Mutations at a nanobody interface with HepA

The starting design is a 113-residue nanobody (VHH) modelled against a largely helical surface of the heterocyst differentiation ATP-binding protein HepA from Rhodobacterales. All structures and rankings here come from computed predictions of the interface, and none has been tested by experiment.

Target sequence: MTEPDLRARLTLLPQRTALVAGSIRKNLALSRDDLDDTEAWAALQAAALDGVIRAKGGLDAPLGEAGAGLSGGEARRLALARALLRRPRVLLLDEPTEGLDPVTAARALHGIRAYLPDAAILTTSHRSAELGWADRVILLT

Starting nanobody sequence: EVQLVESGGGVVQPGGSLRLSCVASRIIFSDSFYAWYRQTPGNQRDWLATIFSSGYTRYADSVKGRFTVSRDNAKNTVYLQMNSLRPEDTALYYCRDTIIDYWGQGTLVTVSS

Structure prediction before any mutation:
């Protein structure tokens, strides 16, 4: 596998993410046309969001414009679940645990690796949990 | 205290099968998701398979088609069915509770003719 091959299969999760009005299911389905409920719930669990979504009424729970109805951290984890469903070979994450409590952050980091076992994962981070989770750390000045 | 106890390891010939078990002592087993890993001496643990609470499974390419992960919530048990075993599958096999990041002690699988 060469670097050019890796560039062809990239997914970026930026710090600010776009969600659409409709439902949790609609937002997750943006990643794929034929979304199975068991995989949708697995992606939500990998993003440490499955409990929140069940409490809101499940995959068909309504979602307002720009993710209204979720906190900022919850909206970002929904976008993370959507990114996981694309099954990228390379995943780029910009501060993926910002704003999360330590337990939720750890669950999401472990879930990402478990969902994308063969993917290369590159993160930007200032948090100790993300640094401890990484296989390698590169300091940029 | 949380415990994960792997069992079912042993010695098997190439082409053979084994079924590993991982028994969890947690009362909320059904809400967690579990993964299997393996490790050879001097190397990091390699991810093999994950099973989510929804029943969805993911596999490493190296074991896809040969290994099957399953769970029995009534017995608080996760299984790894390993078929068509090869000498390179020889390793210490671990079960992991991914929610709390807790690892079992491991069970040894040796594939040797």
């Amino acid at each position: 596998m060469t670097e050019p091959d890796l560039r062809a299969r990239l997914t970026l999760l930026p710090q600010r993410t776009a969600l659409v009005a409709g439902s949790i299911r609609k937002n997750l389905a943006l990643s794929r046309d034929d979304l199975d409920d068991t995989e949708a719930w697995a992606a939500l669990q990998a993003a440490a969001l499955d409990g929140v979504i069940r409490a809101k009424g499940g995959l068909d729970a309504p979602l307002g414009e720009a993710g209204a109805g979720l906190s900022g951290g919850e909206a970002r984890r929904l976008a993370l679940a959507r990114a996981l469903l694309r099954r990228p070979r390379v995943l780029l994450l910009d501060e993926p645990t910002e704003g999360l409590d330590p337990v939720t952050a750890a669950r999401a980091l472990h879930g990402i690796r478990a969902y994308l076992p063969d993917a290369a994962i590159l993160t930007t981070s200032h948090r100790s949990a993300e640094l401890g989770w990484a296989d390698r750390v590169i300091l940029l000045t | 205290e949380v415990q994960l106890v792997e069992s079912g390891g042993g010695v098997v010939q190439p082409g053979g099968s084994l079924r590993l078990s991982c028994v969890a002592s947690r009362i909320i087993f059904s809400d967690s998701f579990y993964a299997w890993y393996r490790q050879t001496p001097g190397n990091q643990r390699d991810w093999l398979a994950t099973i989510f609470s929804s029943g969805y499974t993911r596999y490493a390419d190296s074991v896809k088609g040969r290994f099957t992960v399953s769970r029995d919530n009534a017995k608080n048990t996760v299984y790894l069915q390993m078929n068509s075993l090869r000498p390179e599958d020889t390793a210490l096999y671990y079960c992991r509770d991914t929610i709390i990041d807790y690892w079992g002690q491991g069970t040894l699988v040796t594939v040797s003719s």

Residues are numbered sequentially along each chain, without an antibody numbering scheme. The binder's CDR2 loop sets Phe52 and Tyr56 against target Ala42 and Tyr115, while CDR1 meets target Gln45 and CDR3 lies against target Arg107 and His110. Each trial mutates the best design so far, called the reference, and is ranked against it. Mutated residues always belong to the binder, and their contact partners to the target.

Trial 1 makes F52W and D101H in the starting design. Phe52 rests against target Ala42, Gln45, Ala46 and Tyr115, and Asp101 against His110. The variant ranks worse. Trp52 trades Ala46 for Ala114 and hydrogen-bonds to the Ala42 backbone, while His101 adds a hydrogen bond to His110. The larger indole may fit less comfortably despite these bonds, but either mutation could be responsible.

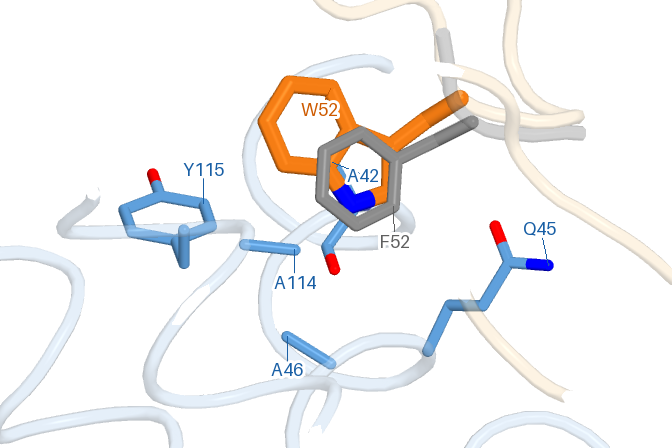
F52W beside target Ala42, Gln45, Ala46 and Tyr115, with the old side chain gray, the new one orange and target residues blue. Dashes in these pictures mark polar contacts in a single prediction; the text goes by what most predictions agree on, which may be fewer bonds.

Trial 2 combines F33P, F52K and D101G. Phe33 touches target Gln45 and Gly111, Phe52 covers the patch around Ala42, and Asp101 meets His110. This design ranks far worse, and the prediction cannot place it reliably. Plausible causes include a charged lysine on a largely nonpolar patch and a proline constraining the CDR1 backbone.

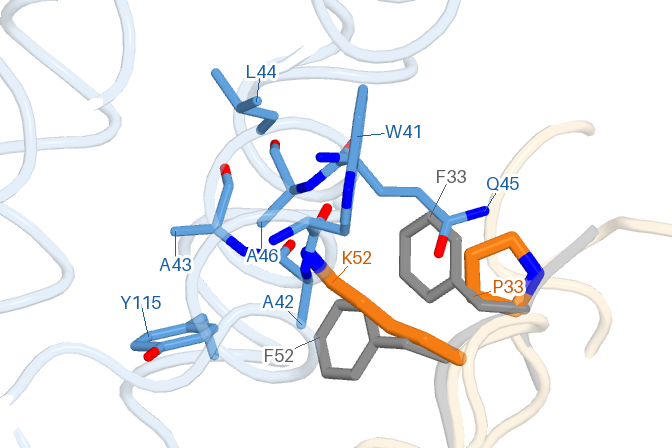
F52K and F33P laid onto the earlier design's pose, near target Ala42, Gln45 and Tyr115.

Trial 3 introduces Y56I and R96Q. Tyr56 lies against target Thr38, Glu39, Ala42 and Tyr115 and hydrogen-bonds to Glu39 and Arg87, whereas Arg96 only grazes His110. The pair ranks far worse, with no dependable binding geometry. Losing the broad ring at 56 is the likelier cause, given how little Arg96 touches.

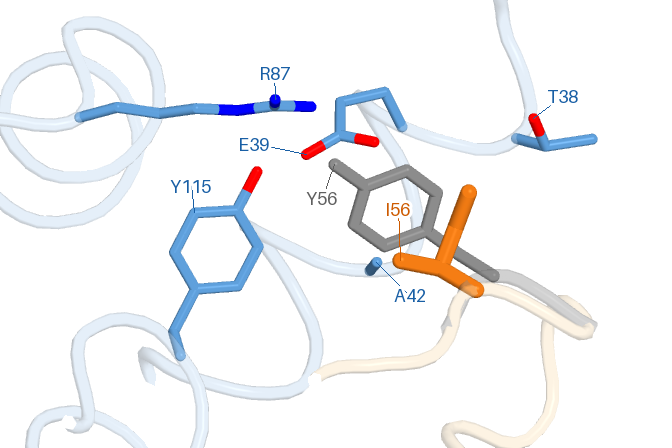
Y56I with target Thr38, Glu39, Ala42, Arg87 and Tyr115.

Trial 4 pairs Y56F with D101Y, altering the tyrosine bonded to target Glu39 and Arg87 and the aspartate beside His110. The ranking is essentially unchanged, so the reference stays. Phe56 loses the hydrogen bonds but still covers Glu39, Ala42 and Tyr115, and Tyr101 leans on His110. This suggests that the ring at 56 matters more than its hydroxyl.

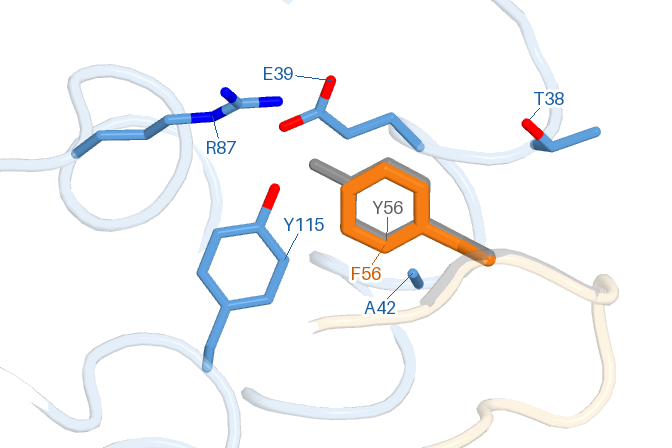
Y56F among target Glu39, Ala42, Arg87 and Tyr115.

In trial 5 the mutations are S32R and Y56K. Ser32 brushes target Gln45, and Tyr56 spans the surface between Thr38 and Tyr115. The result ranks far worse and has no convincing placement. Lysine could in principle pair with target Glu39, but its flexible chain probably replaces a flat ring poorly, especially near the positive target Arg87.

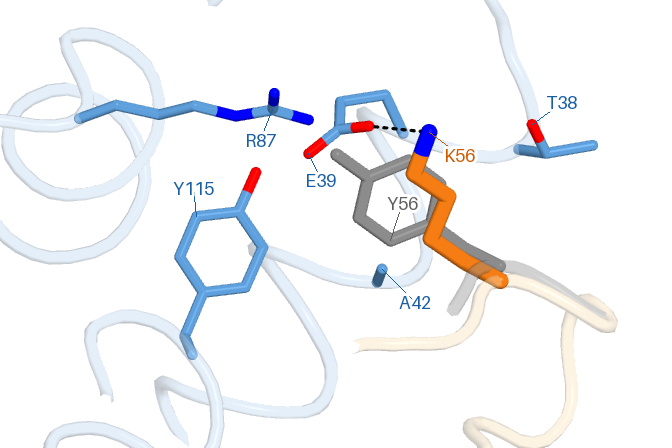
Y56K near target Glu39, Ala42, Arg87 and Tyr115.

Trial 6 changes CDR2 with F52W, S54R and Y56A. Both original rings touch target Ala42 and Tyr115, and Ser54 hydrogen-bonds to the Thr38 backbone. Together the mutations rank far worse, leaving the binding mode uncertain. Alanine removes most of the packing surface at 56, and the bulkier neighbors may add to the cost.

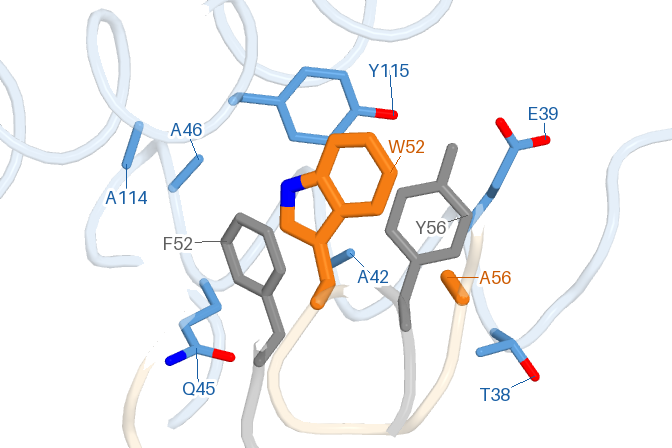
Y56A and F52W with target Thr38, Ala42, Gln45 and Tyr115.

Trial 7 tests S54W, R58K and R96W. Ser54 bonds to target Thr38, Arg58 bonds to the Tyr115 backbone close to the like-charged Arg87, and Arg96 skims His110. The design ranks worse. Trp54 now reaches target Trp41, Gln45, Asp50 and Arg54, Lys58 keeps the backbone bond, and Trp96 meets Ala114. The added packing may fail to repay the lost bond to Thr38, though the mutations are not separated.

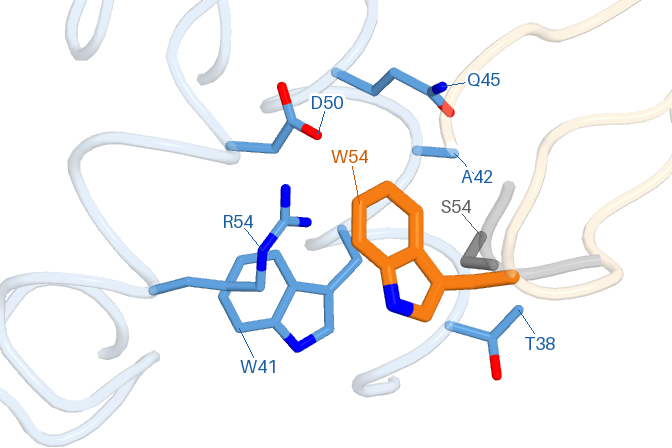
S54W beside target Thr38, Trp41, Gln45, Asp50 and Arg54.

Trial 8 applies Y56R and R58M, at positions that both contact target Tyr115 and lie near Arg87. It ranks far worse, and no trustworthy complex emerges. Methionine removes a positive charge near Arg87, but arginine at 56 brings in another while replacing the ring, which is probably a poor exchange.

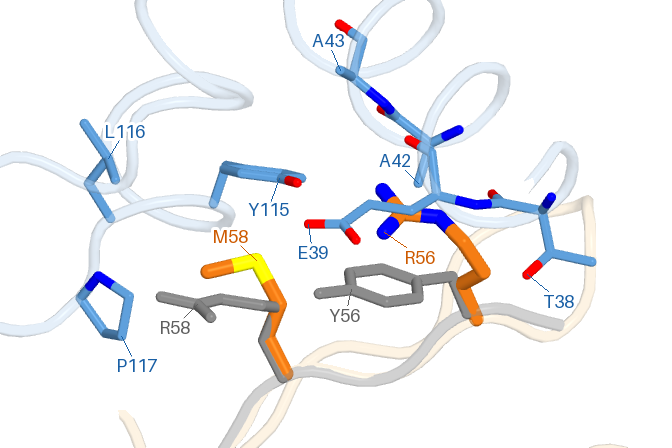
Y56R and R58M laid onto the earlier design's pose, near target Glu39, Ala42, Tyr115 and Pro117.

Trial 9 makes I99T and D101N in CDR3, where Ile99 touches target Arg107 and Asp101 touches His110. The variant ranks better and becomes the reference, carrying both mutations forward. Thr99 and Asn101 keep the same partners, so the contacts do not explain the gain. Small, neutral polar side chains may simply suit this polar part of the site.

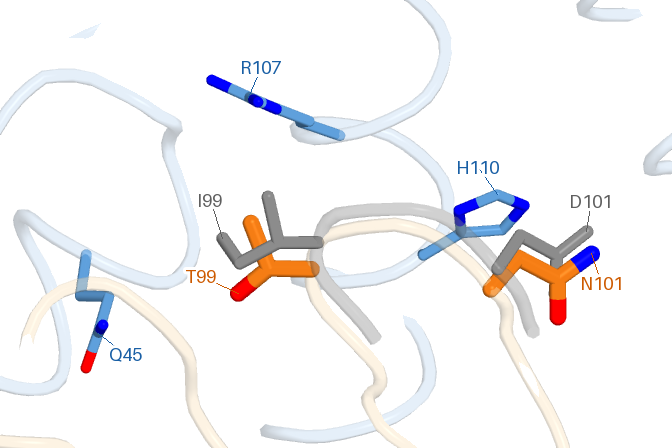
I99T and D101N with target Arg107 and His110.

Trial 10 introduces S54N and Y56H. Ser54 sits against target Thr38, while Tyr56 covers Glu39, Ala42 and Tyr115 and bonds to Glu39 and Arg87. The combination ranks far worse. Asn54 retains the bond to the Thr38 backbone, but His56 loses the tyrosine's hydrogen bonds and its contact with Tyr115. Binder Phe52 also leaves Gln45, and binder Thr99 leaves Arg107. A smaller, more polar ring seems unable to bridge Ala42 and Tyr115.

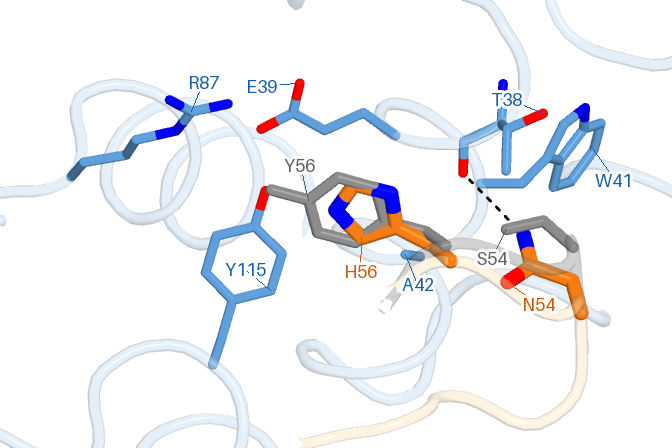
Y56H and S54N near target Thr38, Glu39, Ala42 and Tyr115.

Trial 11 combines S53D and R58Y. Ser53 hydrogen-bonds to target Gln45 through both backbone and side chain, and Arg58 lies near Arg87. This variant ranks far worse. Asp53 keeps only the backbone bond, Tyr58 settles against Arg87 and Pro117, and binder Tyr56 loses contact with Tyr115. Those losses apparently outweigh any relief of charge repulsion.

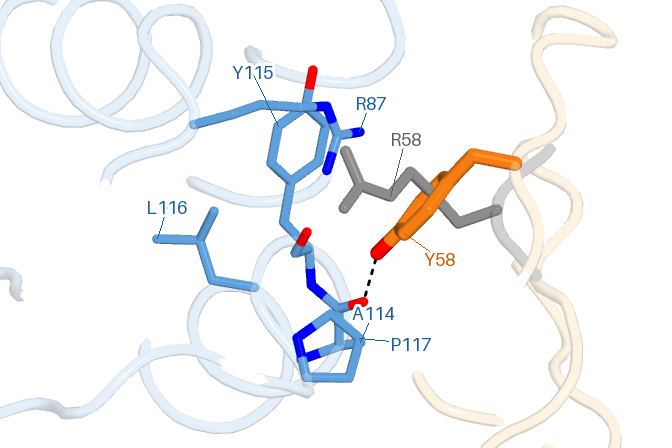
R58Y beside target Arg87, Tyr115 and Pro117.

Trial 12 consists of F33A, T98N and T99V. In the reference, Phe33 contacts target Gln45, Gly111 and Ala114, Thr98 contacts His110, and Thr99 contacts Arg107. The set ranks worse. Ala33 scarcely reaches Gln45, Asn98 shifts to Ala114, and Val99 stays on Arg107. Lost packing at 33 or the departure from His110 could account for the decline.

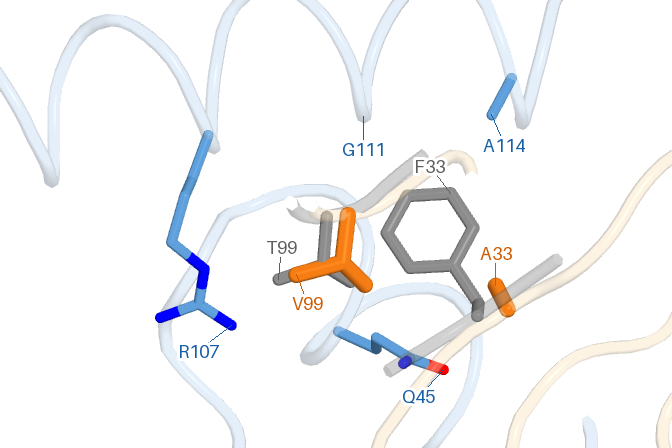
T99V and F33A with target Gln45, Arg107, Gly111 and Ala114.

Trial 13 tests D31G and I100R. Asp31 bonds to target Gln45 through its backbone, and Ile100 has no consistent partner. The design ranks about level with the reference and is not kept. Gly31 preserves the bond, which needs no side chain, while Arg100 comes near the like-charged Arg107 with no evident net cost.

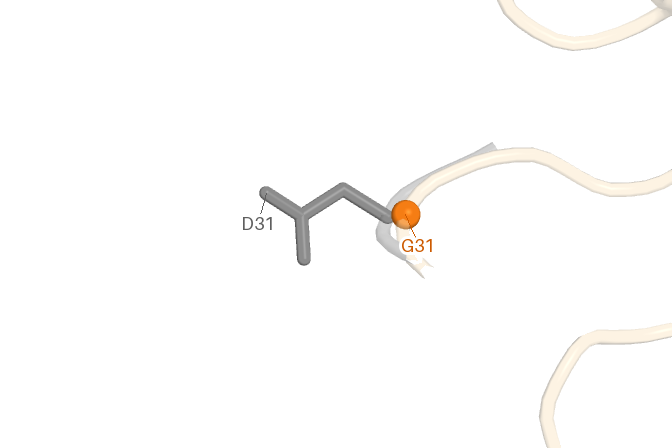
D31G, with no target residue close enough to be drawn.

Trial 14 pairs T98M with T99V, replacing the threonines that touch target His110 and Arg107, respectively. The pair ranks better, and both mutations enter the reference. Met98 and Val99 keep those partners. Elsewhere, binder Thr50 gains a hydrogen bond to the target Ala114 backbone, and binder Asp61 forms a salt bridge with target Arg89. Nonpolar side chains may sit well on the histidine ring and the hydrocarbon stem of Arg107. However, T99V also appears in the poorer design of trial 12, so it does not guarantee a gain.

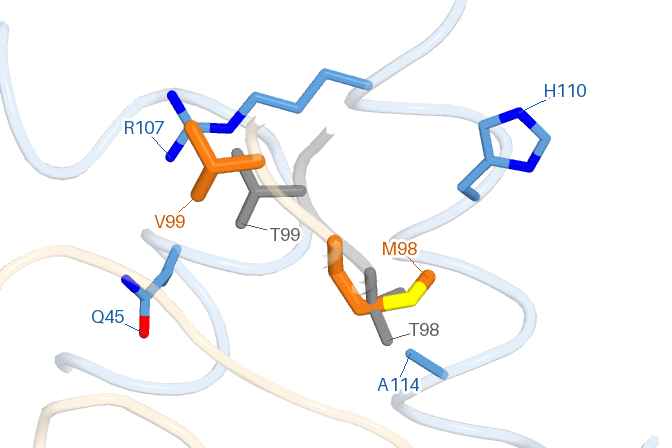
T98M and T99V near target Arg107, His110 and Ala114.

Trial 15 applies T50Q, Y56E and R96M. Thr50 bonds to the target Ala114 backbone, Tyr56 occupies its site by Glu39 and Tyr115, and Arg96 now touches and hydrogen-bonds to His110. The variant ranks far worse and cannot be positioned with confidence. Glutamate at 56 would remove the ring and face the negative Glu39, and the other mutations may cost hydrogen bonds as well.

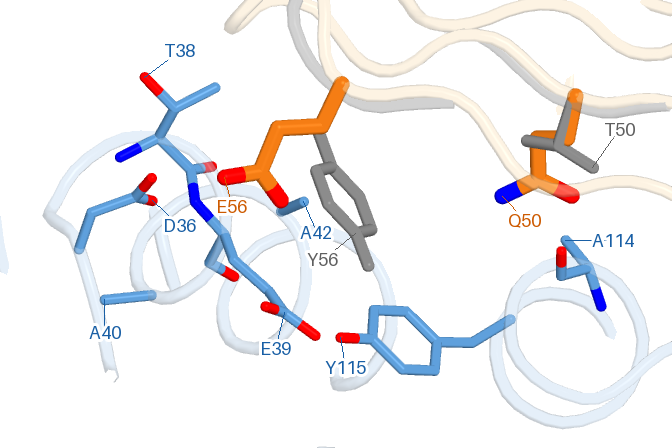
Y56E and T50Q laid onto the earlier design's pose, near target Glu39, Ala42, Ala114 and Tyr115.

Trial 16 makes F52Y and S54G. Phe52 lies against target Ala42, Gln45, Ala46 and Tyr115, and Ser54 bonds to Thr38. The result ranks far worse. Tyr52 retains only Ala42 and Tyr115, and Gly54 hardly meets Thr38. Binder Asn101 gains a bond to His110, but binder Tyr56 parts from Tyr115, and the contacts recently gained by binder Thr50 and Asp61 disappear. Adding a hydroxyl at 52, removing the serine anchor, or both may unsettle CDR2.

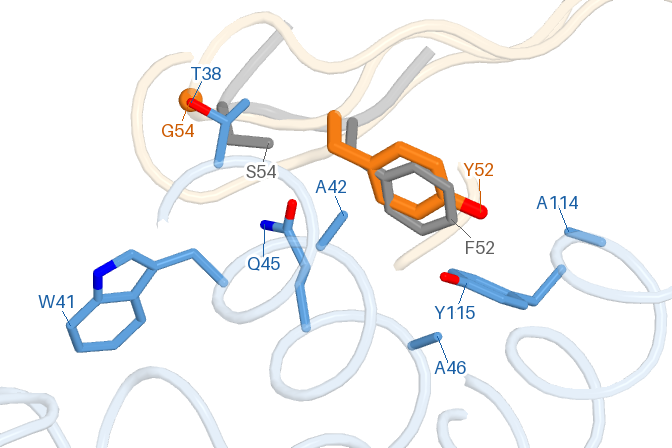
F52Y and S54G with target Thr38, Ala42, Gln45 and Tyr115.

Trial 17 introduces F33L, F52W and Y56G. Phe33 touches target Gln45, while Phe52 and Tyr56 share Ala42 and Tyr115. This design ranks far worse, with no reliable arrangement on the target. Glycine leaves no side chain to fill the site at 56, which is probably the largest of the disturbances.

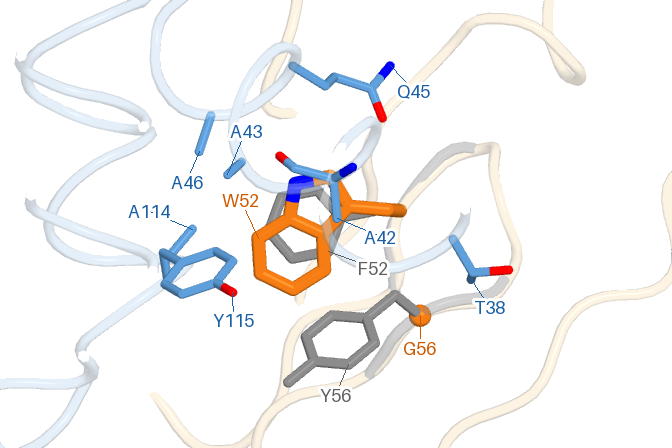
F52W and Y56G laid onto the earlier design's pose, near target Thr38, Ala42, Gln45 and Tyr115.

Trial 18 combines S32H, F33I and Y56F. Ser32 grazes target Gln45, Phe33 rests against it, and Tyr56 bonds to Glu39 and Arg87 from its usual site. The variant ranks better, and all three mutations are kept. His32 remains marginal, Ile33 touches Gln45 and Ala114, and Phe56 covers Thr38, Glu39, Ala42 and Tyr115 without the hydrogen bonds. Binder Met98 gains contact with Ala114, and the binder's Val99 backbone bonds to His110. Meanwhile, binder Thr50 loses its bond to Ala114, and binder Phe52 leaves Gln45 and Ala46. Because Y56F accompanies no gain in trial 4, a better fit around Ile33 and CDR3 is a plausible explanation, but no variant isolates it.

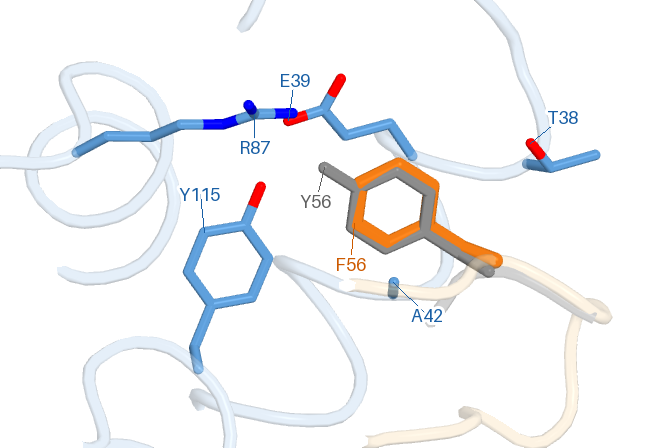
Y56F with target Thr38, Glu39, Ala42, Arg87 and Tyr115.

The design from trial 18 is the best overall. It ranks far better than the start and has a confidently predicted interface. Relative to the start it carries S32H, F33I, Y56F, T98M, I99V (by way of threonine) and D101N.

Final nanobody sequence: EVQLVESGGGVVQPGGSLRLSCVASRIIFSDHIYAWYRQTPGNQRDWLATIFSSGFTRYADSVKGRFTVSRDNAKNTVYLQMNSLRPEDTALYYCRDMVINYWGQGTLVTVSS

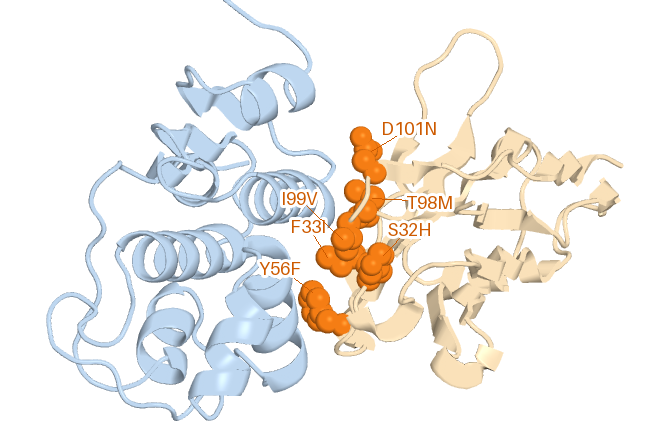
The whole final complex, with the target pale blue, the binder pale orange and the side chains that differ from the start as orange spheres.

Against this surface of HepA, the predictions favor aromatic rings at binder positions 52 and 56, laid over target Ala42 and Tyr115. Position 56 accepts phenylalanine or tyrosine. Every variant with another residue there ranks far worse, as do those in which its ring loses Tyr115. Position 52 fares best as phenylalanine, since designs with tryptophan, tyrosine or lysine all rank lower. Between the rings, the favored designs keep serines at 53 and 54, which hydrogen-bond to target Gln45 and the Thr38 backbone.

Around that core, the predictions favor a sizeable hydrophobic residue such as isoleucine at binder position 33, facing target Gln45 and Ala114. In CDR3 they favor methionine at 98 against target Arg113 and Ala114, valine at 99 against Arg107, and a neutral asparagine at 101 beside His110. They disfavor designs that put charge at 52 or 56, shrink the ring at 56, or replace the serines at 53 and 54. Because every trial changes several residues at once, these preferences are inferred from combinations.